Designing a minibinder for an SMI1 / KNR4 family protein

The target is an SMI1 / KNR4 family (SUKH-1) protein from Chitinophagaceae: MKSYLEKLAKNFTPSIPATHDGIAEAERHFNISFPTDYKEFLLFTNGLEGEVDDGYLVLWSAKELIELNTTYHVTEFIEQIIIFGSDGAEEAFAFDISGTQPSIVKLPFIGMGYIPNEKLADTFEAFLLQKI

The binder starts as: SVPRVRRLFRLAVMNFLLDFVESFKTLQKKNGVLTDEQIAEFIKRGREDLRELIAHYKKKLEEEKKKEQ

In silico complex, binder last:
């Protein structure tokens, strides 16, 4: 088990893991291959929610990825962004897929596409370690 | 309970976001192409309203956490 997942398990109780089929369905929906570290996270716990040192963290399940990006009409406001979680309030966490490798950005739910994104990390693992 | 208030908070934010998107789309249909000023004002008002909702639920969370102490 990867060390960042061991650290995660010390701070949060894992939920039921995602299935490979559930992750593949999300990949087909977005027509991309998710980063390996993010898929490993979902296979360890299908989402996560809880208190962190600098606030709150919500990471969506594989099914919620499809449902909530659709429900919030993300592609109508901003291209090449896949939201995967939030701070439980006004800020979203997302993959920016505009480059050769997905990076992690923060953006406001209200104003996406009009207010500049903030880069947080180069990988999902690095982002997660910053939060836990 | 704190978990129940957190769930209500998350639901309230989600419903607010849905309403905001639908309102924006309705405005676009009614007025056609929006100017940059119209878009900026709509976003500004939406962010202000969301921040009020967030403040409300953060206060409820603080109150609920005190009950559990």
């Amino acid at each position: 088990m990867k060390s960042y997942l061991e650290k995660l398990a010390k701070n949060f109780t894992p939920s039921i893991p995602a299935t490979h089929d559930g992750i593949a369905e999300a990949e087909r929906h977005f027509n991309i291959s998710f980063p390996t570290d993010y898929k490993e996270f979902l296979l360890f716990t299908n989402g996560l929610e809880g208190e962190v040192d600098d606030g709150y963290l919500v990471l969506w399940s594989a099914k919620e990825l499809i449902e909530l990006n659709t429900t919030y009409h993300v592609t109508e406001f901003i291209e090449q962004i896949i939201i995967f979680g939030s701070d439980g309030a006004e800020e979203a966490f997302a993959f920016d897929i505009s480059g050769t490798q997905p990076s992690i950005v923060k953006l406001p739910f209200i104003g996406m596409g009009y207010i500049p994104n903030e880069k947080l990390a180069d990988t999902f693992e690095a982002f997660l370690l910053q939060k836990i | 309970s704190v978990p129940r208030v957190r769930r209500l908070f998350r639901l309230a934010v989600m419903n607010f976001l849905l309403d905001f998107v639908e309102s924006f789309k309705t405005l676009q249909k009614k007025n056609g192409v929006l100017t940059d000023e119209q878009i900026a004002e709509f976003i500004k008002r939406g962010r202000e309203d969301l921040r009020e909702l967030i403040a409300h639920y953060k206060k409820k969370l603080e109150e609920e956490k005190k009950k559990e102490q």

All structures and binding outcomes here are computed rather than measured.

The first candidate carries p.Phe24Met, replacing a binder ring that rests against target Phe77. What does this do to predicted affinity? It leaves it about the same, so the starting design remains the parent sequence. Methionine touches target Phe77 and Tyr114, while binder Lys25 loses its salt bridge to target Glu76. A flexible hydrophobic chain seems an adequate substitute for the ring.

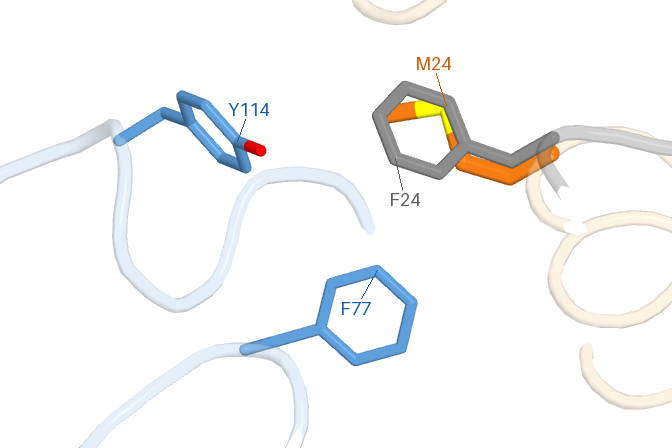
The change p.Phe24Met, with the old side chain in gray, the new one in orange, and target Phe77 and Tyr114 in blue. Each close-up shows one of several predicted models, with close polar atoms joined by dashes; only those that persist from model to model count as bonds in the text.

Next come p.Arg6Leu, p.Arg10Glu, p.Leu17Phe and p.Leu50Met. Binder Arg6 pairs with target Glu51 and touches Tyr56, Arg10 pairs with target Glu49 and Glu64, Leu17 sits among target Tyr72, Phe109 and Ile110, and Leu50 meets target Glu90. Is this candidate predicted to be a weaker binder? Yes, and it is dropped. Phe17 adds target Met112 and Met50 adds target Ile110, but both arginines' salt bridges vanish and Glu10 faces target Glu49. The lost charge pairing may outweigh the extra packing.

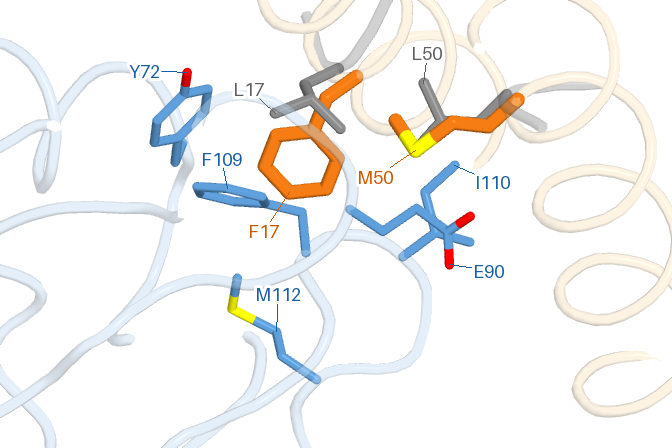
The changes p.Leu17Phe and p.Leu50Met with target Tyr72, Glu90, Phe109, Ile110 and Met112.

Binder Leu18 lies against target Thr71. Does p.Leu18Lys strengthen modelled binding? Yes, and this candidate becomes the parent sequence. Lysine keeps the same partner, while binder Val21, Leu50 and Arg51 gain packing against target Tyr72, Ile110 and Glu90, respectively. No new salt bridge explains the gain, though a positive charge plausibly suits this acidic target.

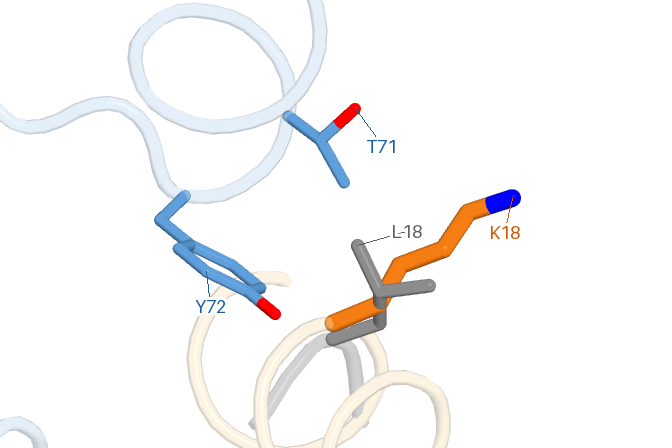
The change p.Leu18Lys beside target Thr71 and Tyr72.

True or false: p.Arg10Glu, which reverses a charge paired with target Glu49 and Glu64, weakens predicted binding. False; it barely shifts, and the parent sequence stays. Both salt bridges disappear and Glu10 sits near the like charge of target Glu49, so the contacts do not explain this tolerance.

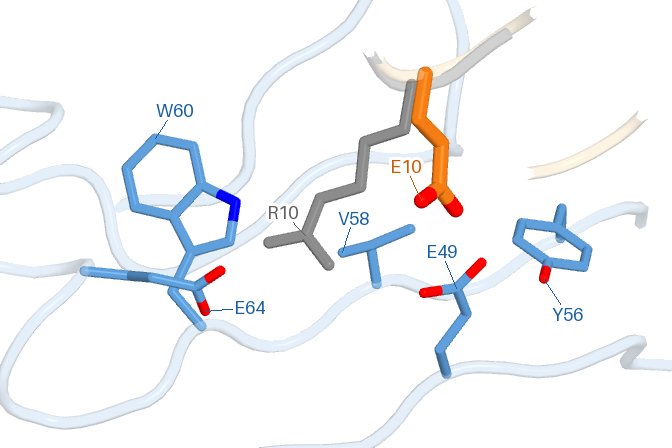
The change p.Arg10Glu with target Glu49, Val58 and Glu64.

Consider p.Ile43Arg, p.Arg47Asn, p.Ile54Trp and p.Lys65Tyr. Binder Ile43 touches target Ile110, Gly111 and Tyr114, while Arg47 lies on target Ile110 and Ile115 and hydrogen bonds to the former's backbone. Binder Ile54 meets target Ala89 and Glu90, and Lys65 pairs with target Glu51. What happens to computed affinity? It falls sharply, and the candidate is discarded. Arg43 takes over the backbone bond, Asn47 shifts to target Glu90, Trp54 reaches target Tyr56 and Gly88, and Tyr65 has no lasting partner. Binder Arg6 also loses its contacts, perhaps crowded out by the tryptophan, but no single change can be blamed.

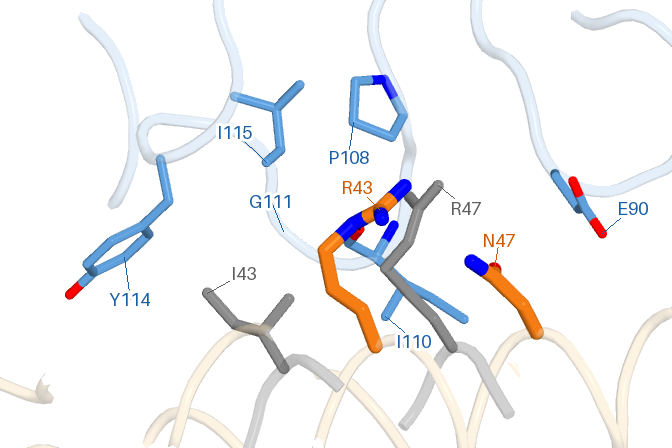
The changes p.Ile43Arg and p.Arg47Asn with target Glu90, Ile110, Gly111, Tyr114 and Ile115.

Another candidate combines p.Arg6Glu, p.Arg10Glu, p.Ile43Tyr and p.Arg51Glu. The three arginines form salt bridges to target Glu51, Glu49, Glu64 and Glu90, and the isoleucine touches the target's Ile110 loop. Is a weaker binder expected? Yes, a far weaker one, which is not kept. Tyr43 preserves the loop contacts, but each new glutamate faces a target glutamate. Since the reversal at binder position 10 is tolerated alone, the other reversals or their accumulated repulsion probably matter more.

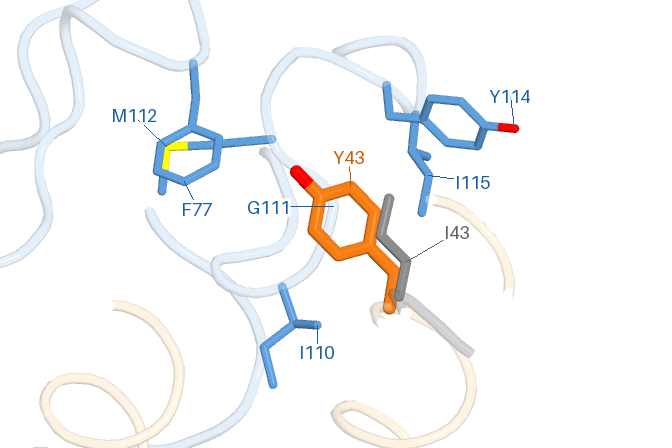
The change p.Ile43Tyr against target Ile110, Gly111 and Tyr114.

Binder Val13 only grazes target Gly88 and Ala89. Does p.Val13Ala strengthen predicted binding? No, it gets weaker, so valine stays. Alanine makes no consistent contact, and binder Leu50 slips off target Ile110, although binder Arg6, Arg10 and Arg47 gain interactions. Valine may fill a small space that alanine leaves empty.

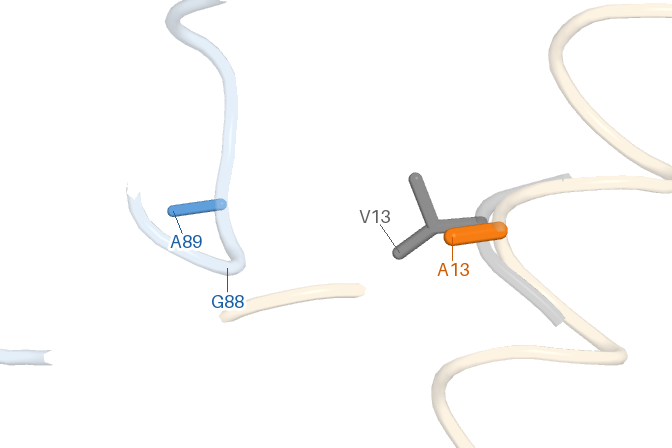
The change p.Val13Ala near target Gly88 and Ala89.

True or false: p.Phe24Tyr, which adds a hydroxyl to the ring touching target Phe77, makes a weaker binder in the model. False; there is little difference, and phenylalanine is retained. Tyrosine makes the same contact, and its hydroxyl apparently finds nothing useful to do.

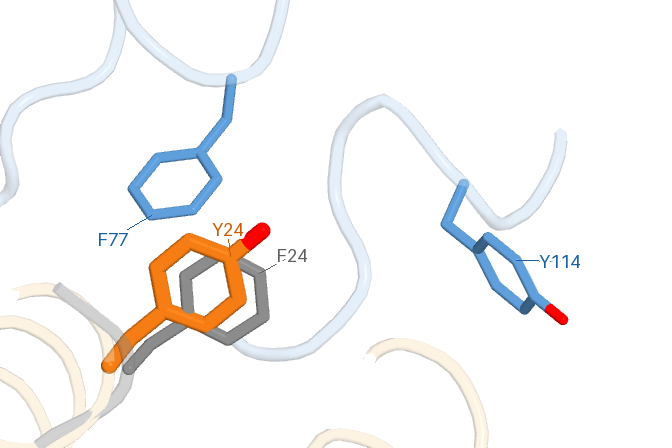
The change p.Phe24Tyr beside target Phe77 and Tyr114.

Binder Lys18 rests on target Thr71. What does p.Lys18Arg do to predicted affinity? It leaves it essentially alone, and lysine stays. Arginine touches the same threonine, consistent with either long, positive side chain serving here.

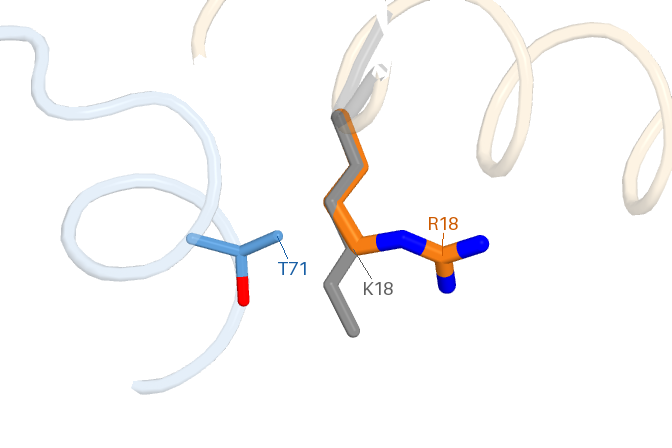
The change p.Lys18Arg beside target Thr71.

The change p.Arg47Pro removes a side chain that covers target Ile110 and Ile115 and bonds to the Ile110 backbone. Is the modelled binder weaker? Yes, much weaker, and the change is rejected. Proline keeps only the packing against target Ile110. It also lacks a backbone amide hydrogen, so it may distort the binder's second helix as well as remove contacts.

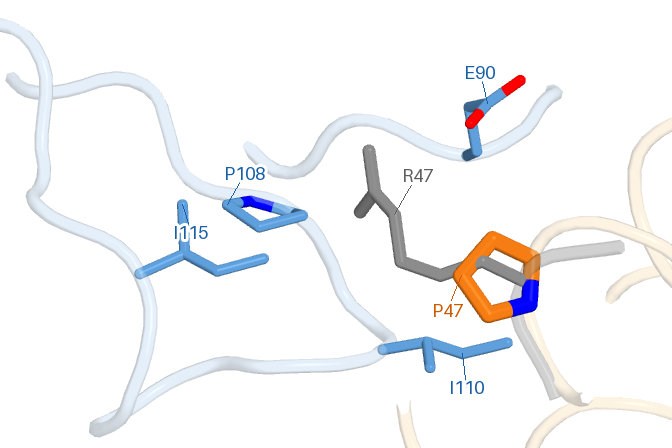
The change p.Arg47Pro with target Glu90, Pro108, Ile110 and Ile115.

Now take p.Leu17Met, p.Arg47Asn, p.Arg51Ala and p.Ile54Leu. Binder Leu17 touches target Tyr72, Phe109 and Ile110, Arg47 holds the target's Ile110 loop, Arg51 pairs with target Glu90, and Ile54 meets target Ala89 and Glu90. Does the combination strengthen computed binding? No, it becomes far weaker, and the parent sequence stands. Met17 and Leu54 keep the old partners, but Asn47 loses the backbone bond and target Ile115, and Ala51 no longer reaches the target. Shortening the two arginines is a likely cause, though it is not isolated.

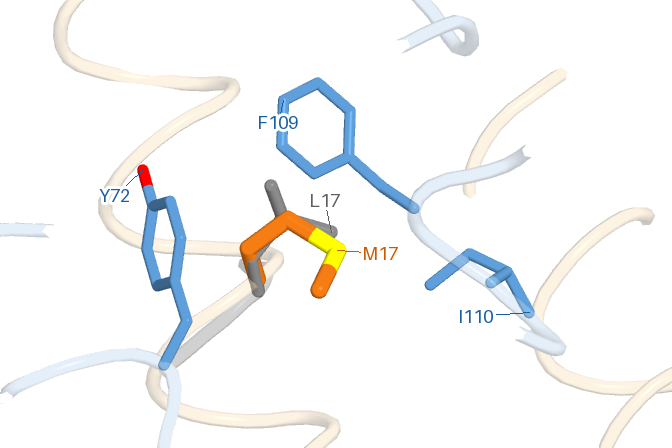
The change p.Leu17Met among target Tyr72, Phe109 and Ile110.

The next candidate has p.Arg6Lys, p.Leu17Phe, p.Val21Lys and p.Asn31Phe. Binder Arg6 engages target Glu51 and Tyr56, Leu17 sits by target Phe109 and its neighbors, Val21 touches target Tyr72, His73 and Phe77, and Asn31 has no regular partner. True or false: predicted binding weakens. True, and greatly, so none is kept. Lys6 loses target Tyr56, Phe17 keeps the old contacts, and Phe31 stays unengaged. Lys21 bonds to the backbone of target Phe109 but lies among Tyr72, Phe77 and Met112, where burying a charge could be costly.

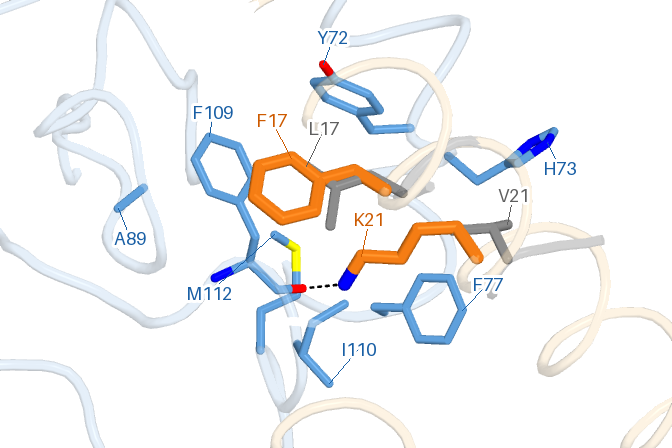
The changes p.Val21Lys and p.Leu17Phe with target Tyr72, His73, Phe77, Phe109 and Met112.

What does p.Arg6Lys alone do to modelled affinity, given that arginine pairs with target Glu51 and lies on Tyr56? It reduces it, so arginine stays. Lysine keeps the salt bridge but loses the tyrosine, and binder Arg10 parts from target Glu64. Positive charge alone appears insufficient here.

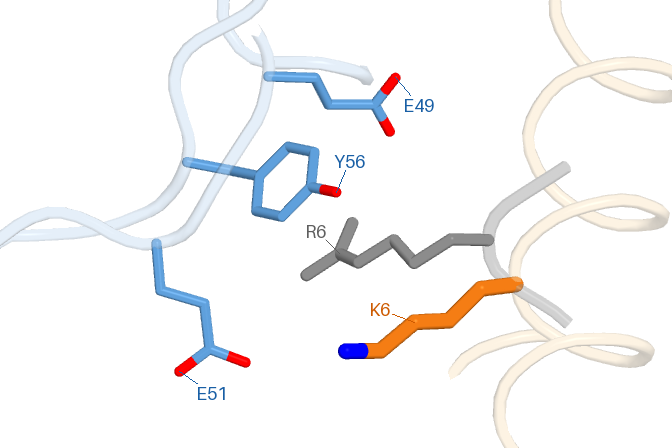
The change p.Arg6Lys with target Glu49, Glu51 and Tyr56.

Does p.Arg6Leu, replacing that same partner of target Glu51 and Tyr56, strengthen predicted binding? No, it gets weaker, and the change is dropped. Leucine keeps the tyrosine but loses the salt bridge, and binder Arg10 again parts from target Glu64. Together, these two candidates suggest that position 6 needs both packing and a polar bond.

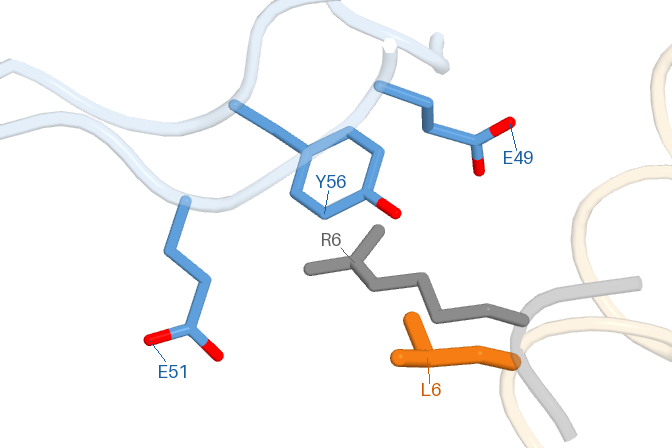
The change p.Arg6Leu with target Glu49, Glu51 and Tyr56.

Consider p.Leu17Lys, p.Lys18Asn, p.Phe24Gly and p.Arg51Lys. The old residues touch, in order, the target's Tyr72, Phe109 and Ile110 cluster, its Thr71, its Phe77 and its Glu90. Is modelled binding any stronger? No, it is weaker, and the parent sequence holds. Lys17 stays in the cluster and bonds to the backbone of target Phe109, Asn18 only brushes the target, and Gly24 and Lys51 lose steady contact. A buried charge, lost contacts and a helix-loosening glycine could each contribute.

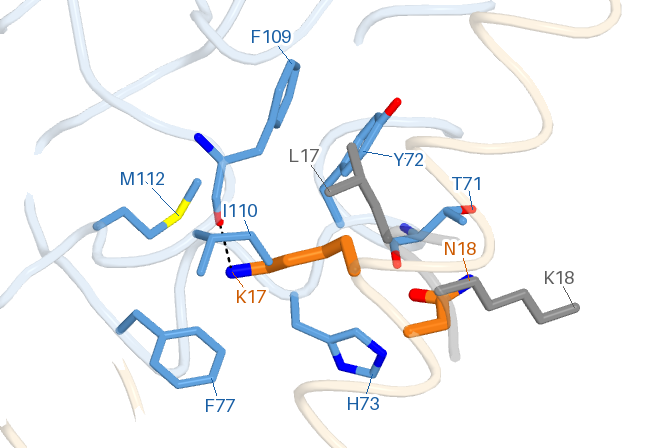
The changes p.Leu17Lys and p.Lys18Asn with target Thr71, Tyr72, His73, Phe109 and Ile110.

Next are p.Arg6Trp, p.Phe9Gln, p.Met14Gln and p.Ile43Asn. Binder Arg6 engages target Glu51 and Tyr56, Phe9 skims target Gly88, Met14 touches target Leu68, and Ile43 covers target Ile110, Gly111 and Tyr114. True or false: this candidate is predicted to bind more weakly. False; predicted binding is stronger, and it becomes the parent sequence. Trp6 hydrogen bonds to target Glu51 and lies against it, Gly55 and Tyr56, while Gln9 bonds to the backbone of target Gly88. Binder Arg7 and Arg10 gain packing too. In contrast, Gln14 makes only glancing contact, Asn43 keeps just target Ile110, and losses elsewhere include binder Arg47's backbone bond. Tryptophan fits the dual role inferred for position 6, but the credit belongs to the changes as a group.

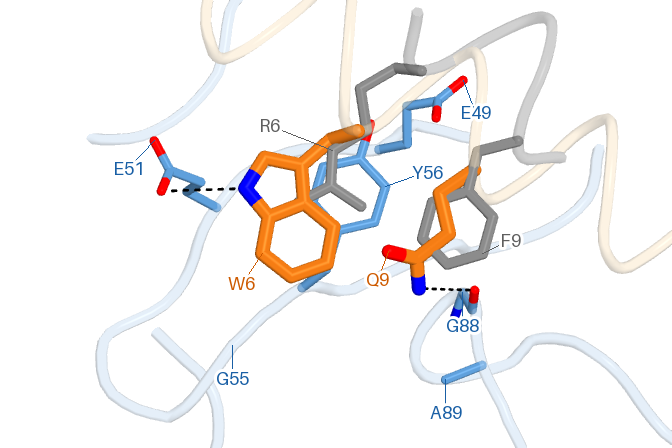
The changes p.Arg6Trp and p.Phe9Gln with target Glu51, Gly55, Tyr56 and Gly88.

Now take p.Gln9Phe, p.Arg10Glu, p.Leu17Phe and p.Arg47Ala. Binder Gln9 bonds to target Gly88, Arg10 pairs with target Glu49 and touches Val58 and Gly88, Leu17 occupies the target's hydrophobic cluster, and Arg47 rests on target Ile110. What happens to predicted affinity? It drops steeply, and the candidate is set aside. The binder cannot be placed reliably on the target, so no new contacts can explain the result.

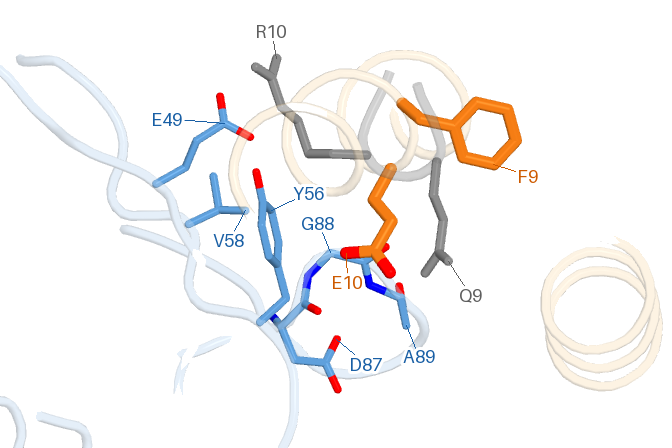
The changes p.Arg10Glu and p.Gln9Phe, laid onto the parent's pose, with target Glu49, Val58 and Gly88.

Binder Lys25 touches target His73 and pairs with target Glu76. Does p.Lys25Asp make a weaker binder in the model? Not weaker, just about equivalent, and lysine stays. Aspartate sits near the like charge of target Glu76 but hydrogen bonds to His73, which may compensate.

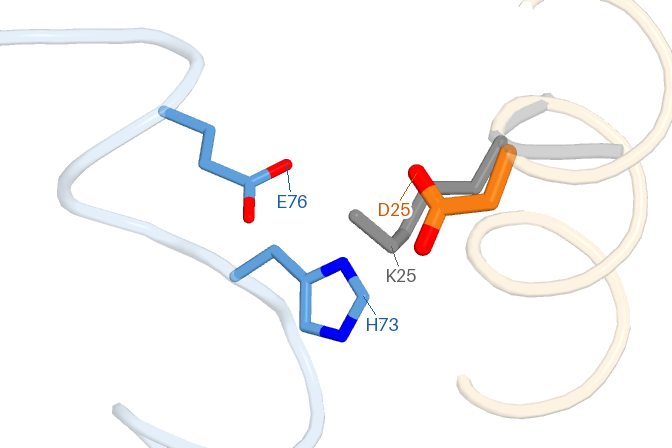
The change p.Lys25Asp beside target His73 and Glu76.

The best design carries p.Arg6Trp, p.Phe9Gln, p.Met14Gln, p.Leu18Lys and p.Ile43Asn. Its interface is confidently modelled, and it is predicted to bind far better than the start: SVPRVWRLQRLAVQNFLKDFVESFKTLQKKNGVLTDEQIAEFNKRGREDLRELIAHYKKKLEEEKKKEQ

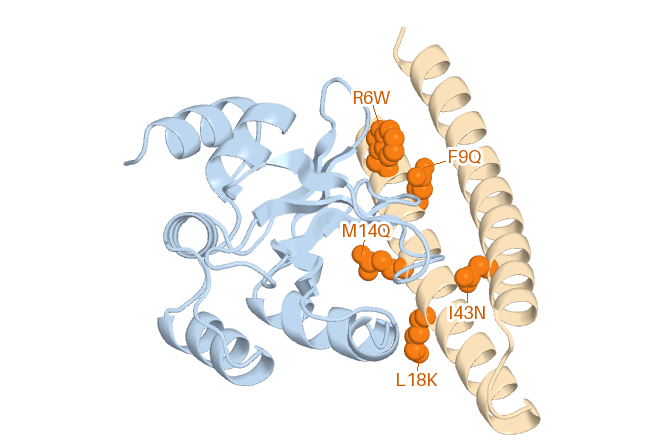
The whole final complex, with the target pale blue, the binder pale orange, and side chains that differ from the start as orange spheres.

The predictions favor a hydrophobic center, with binder Leu17, Phe20, Val21 and Phe24 covering the target surface around Tyr72, Phe77, Phe109 and Ile110. Methionine or tyrosine also serves at binder position 24. They favor valine over alanine at 13, lysine or arginine at 18, and a broad side chain at 6 that both bonds to target Glu51 and lies on Tyr56. Glutamine at binder position 9 offers a bond to the target backbone, though its separate value is untested. On the second helix, they favor keeping Arg47 against target Ile110 and Arg51 paired with target Glu90, on evidence mostly from combined changes.

The predictions disfavor proline at binder position 47, lysine or leucine at 6 and, less certainly, lysine in the hydrophobic center or several acidic residues facing the target's glutamates. A single charge reversal at 10 or 25 is tolerated, so a salt bridge in a model need not be one that predicted binding depends on.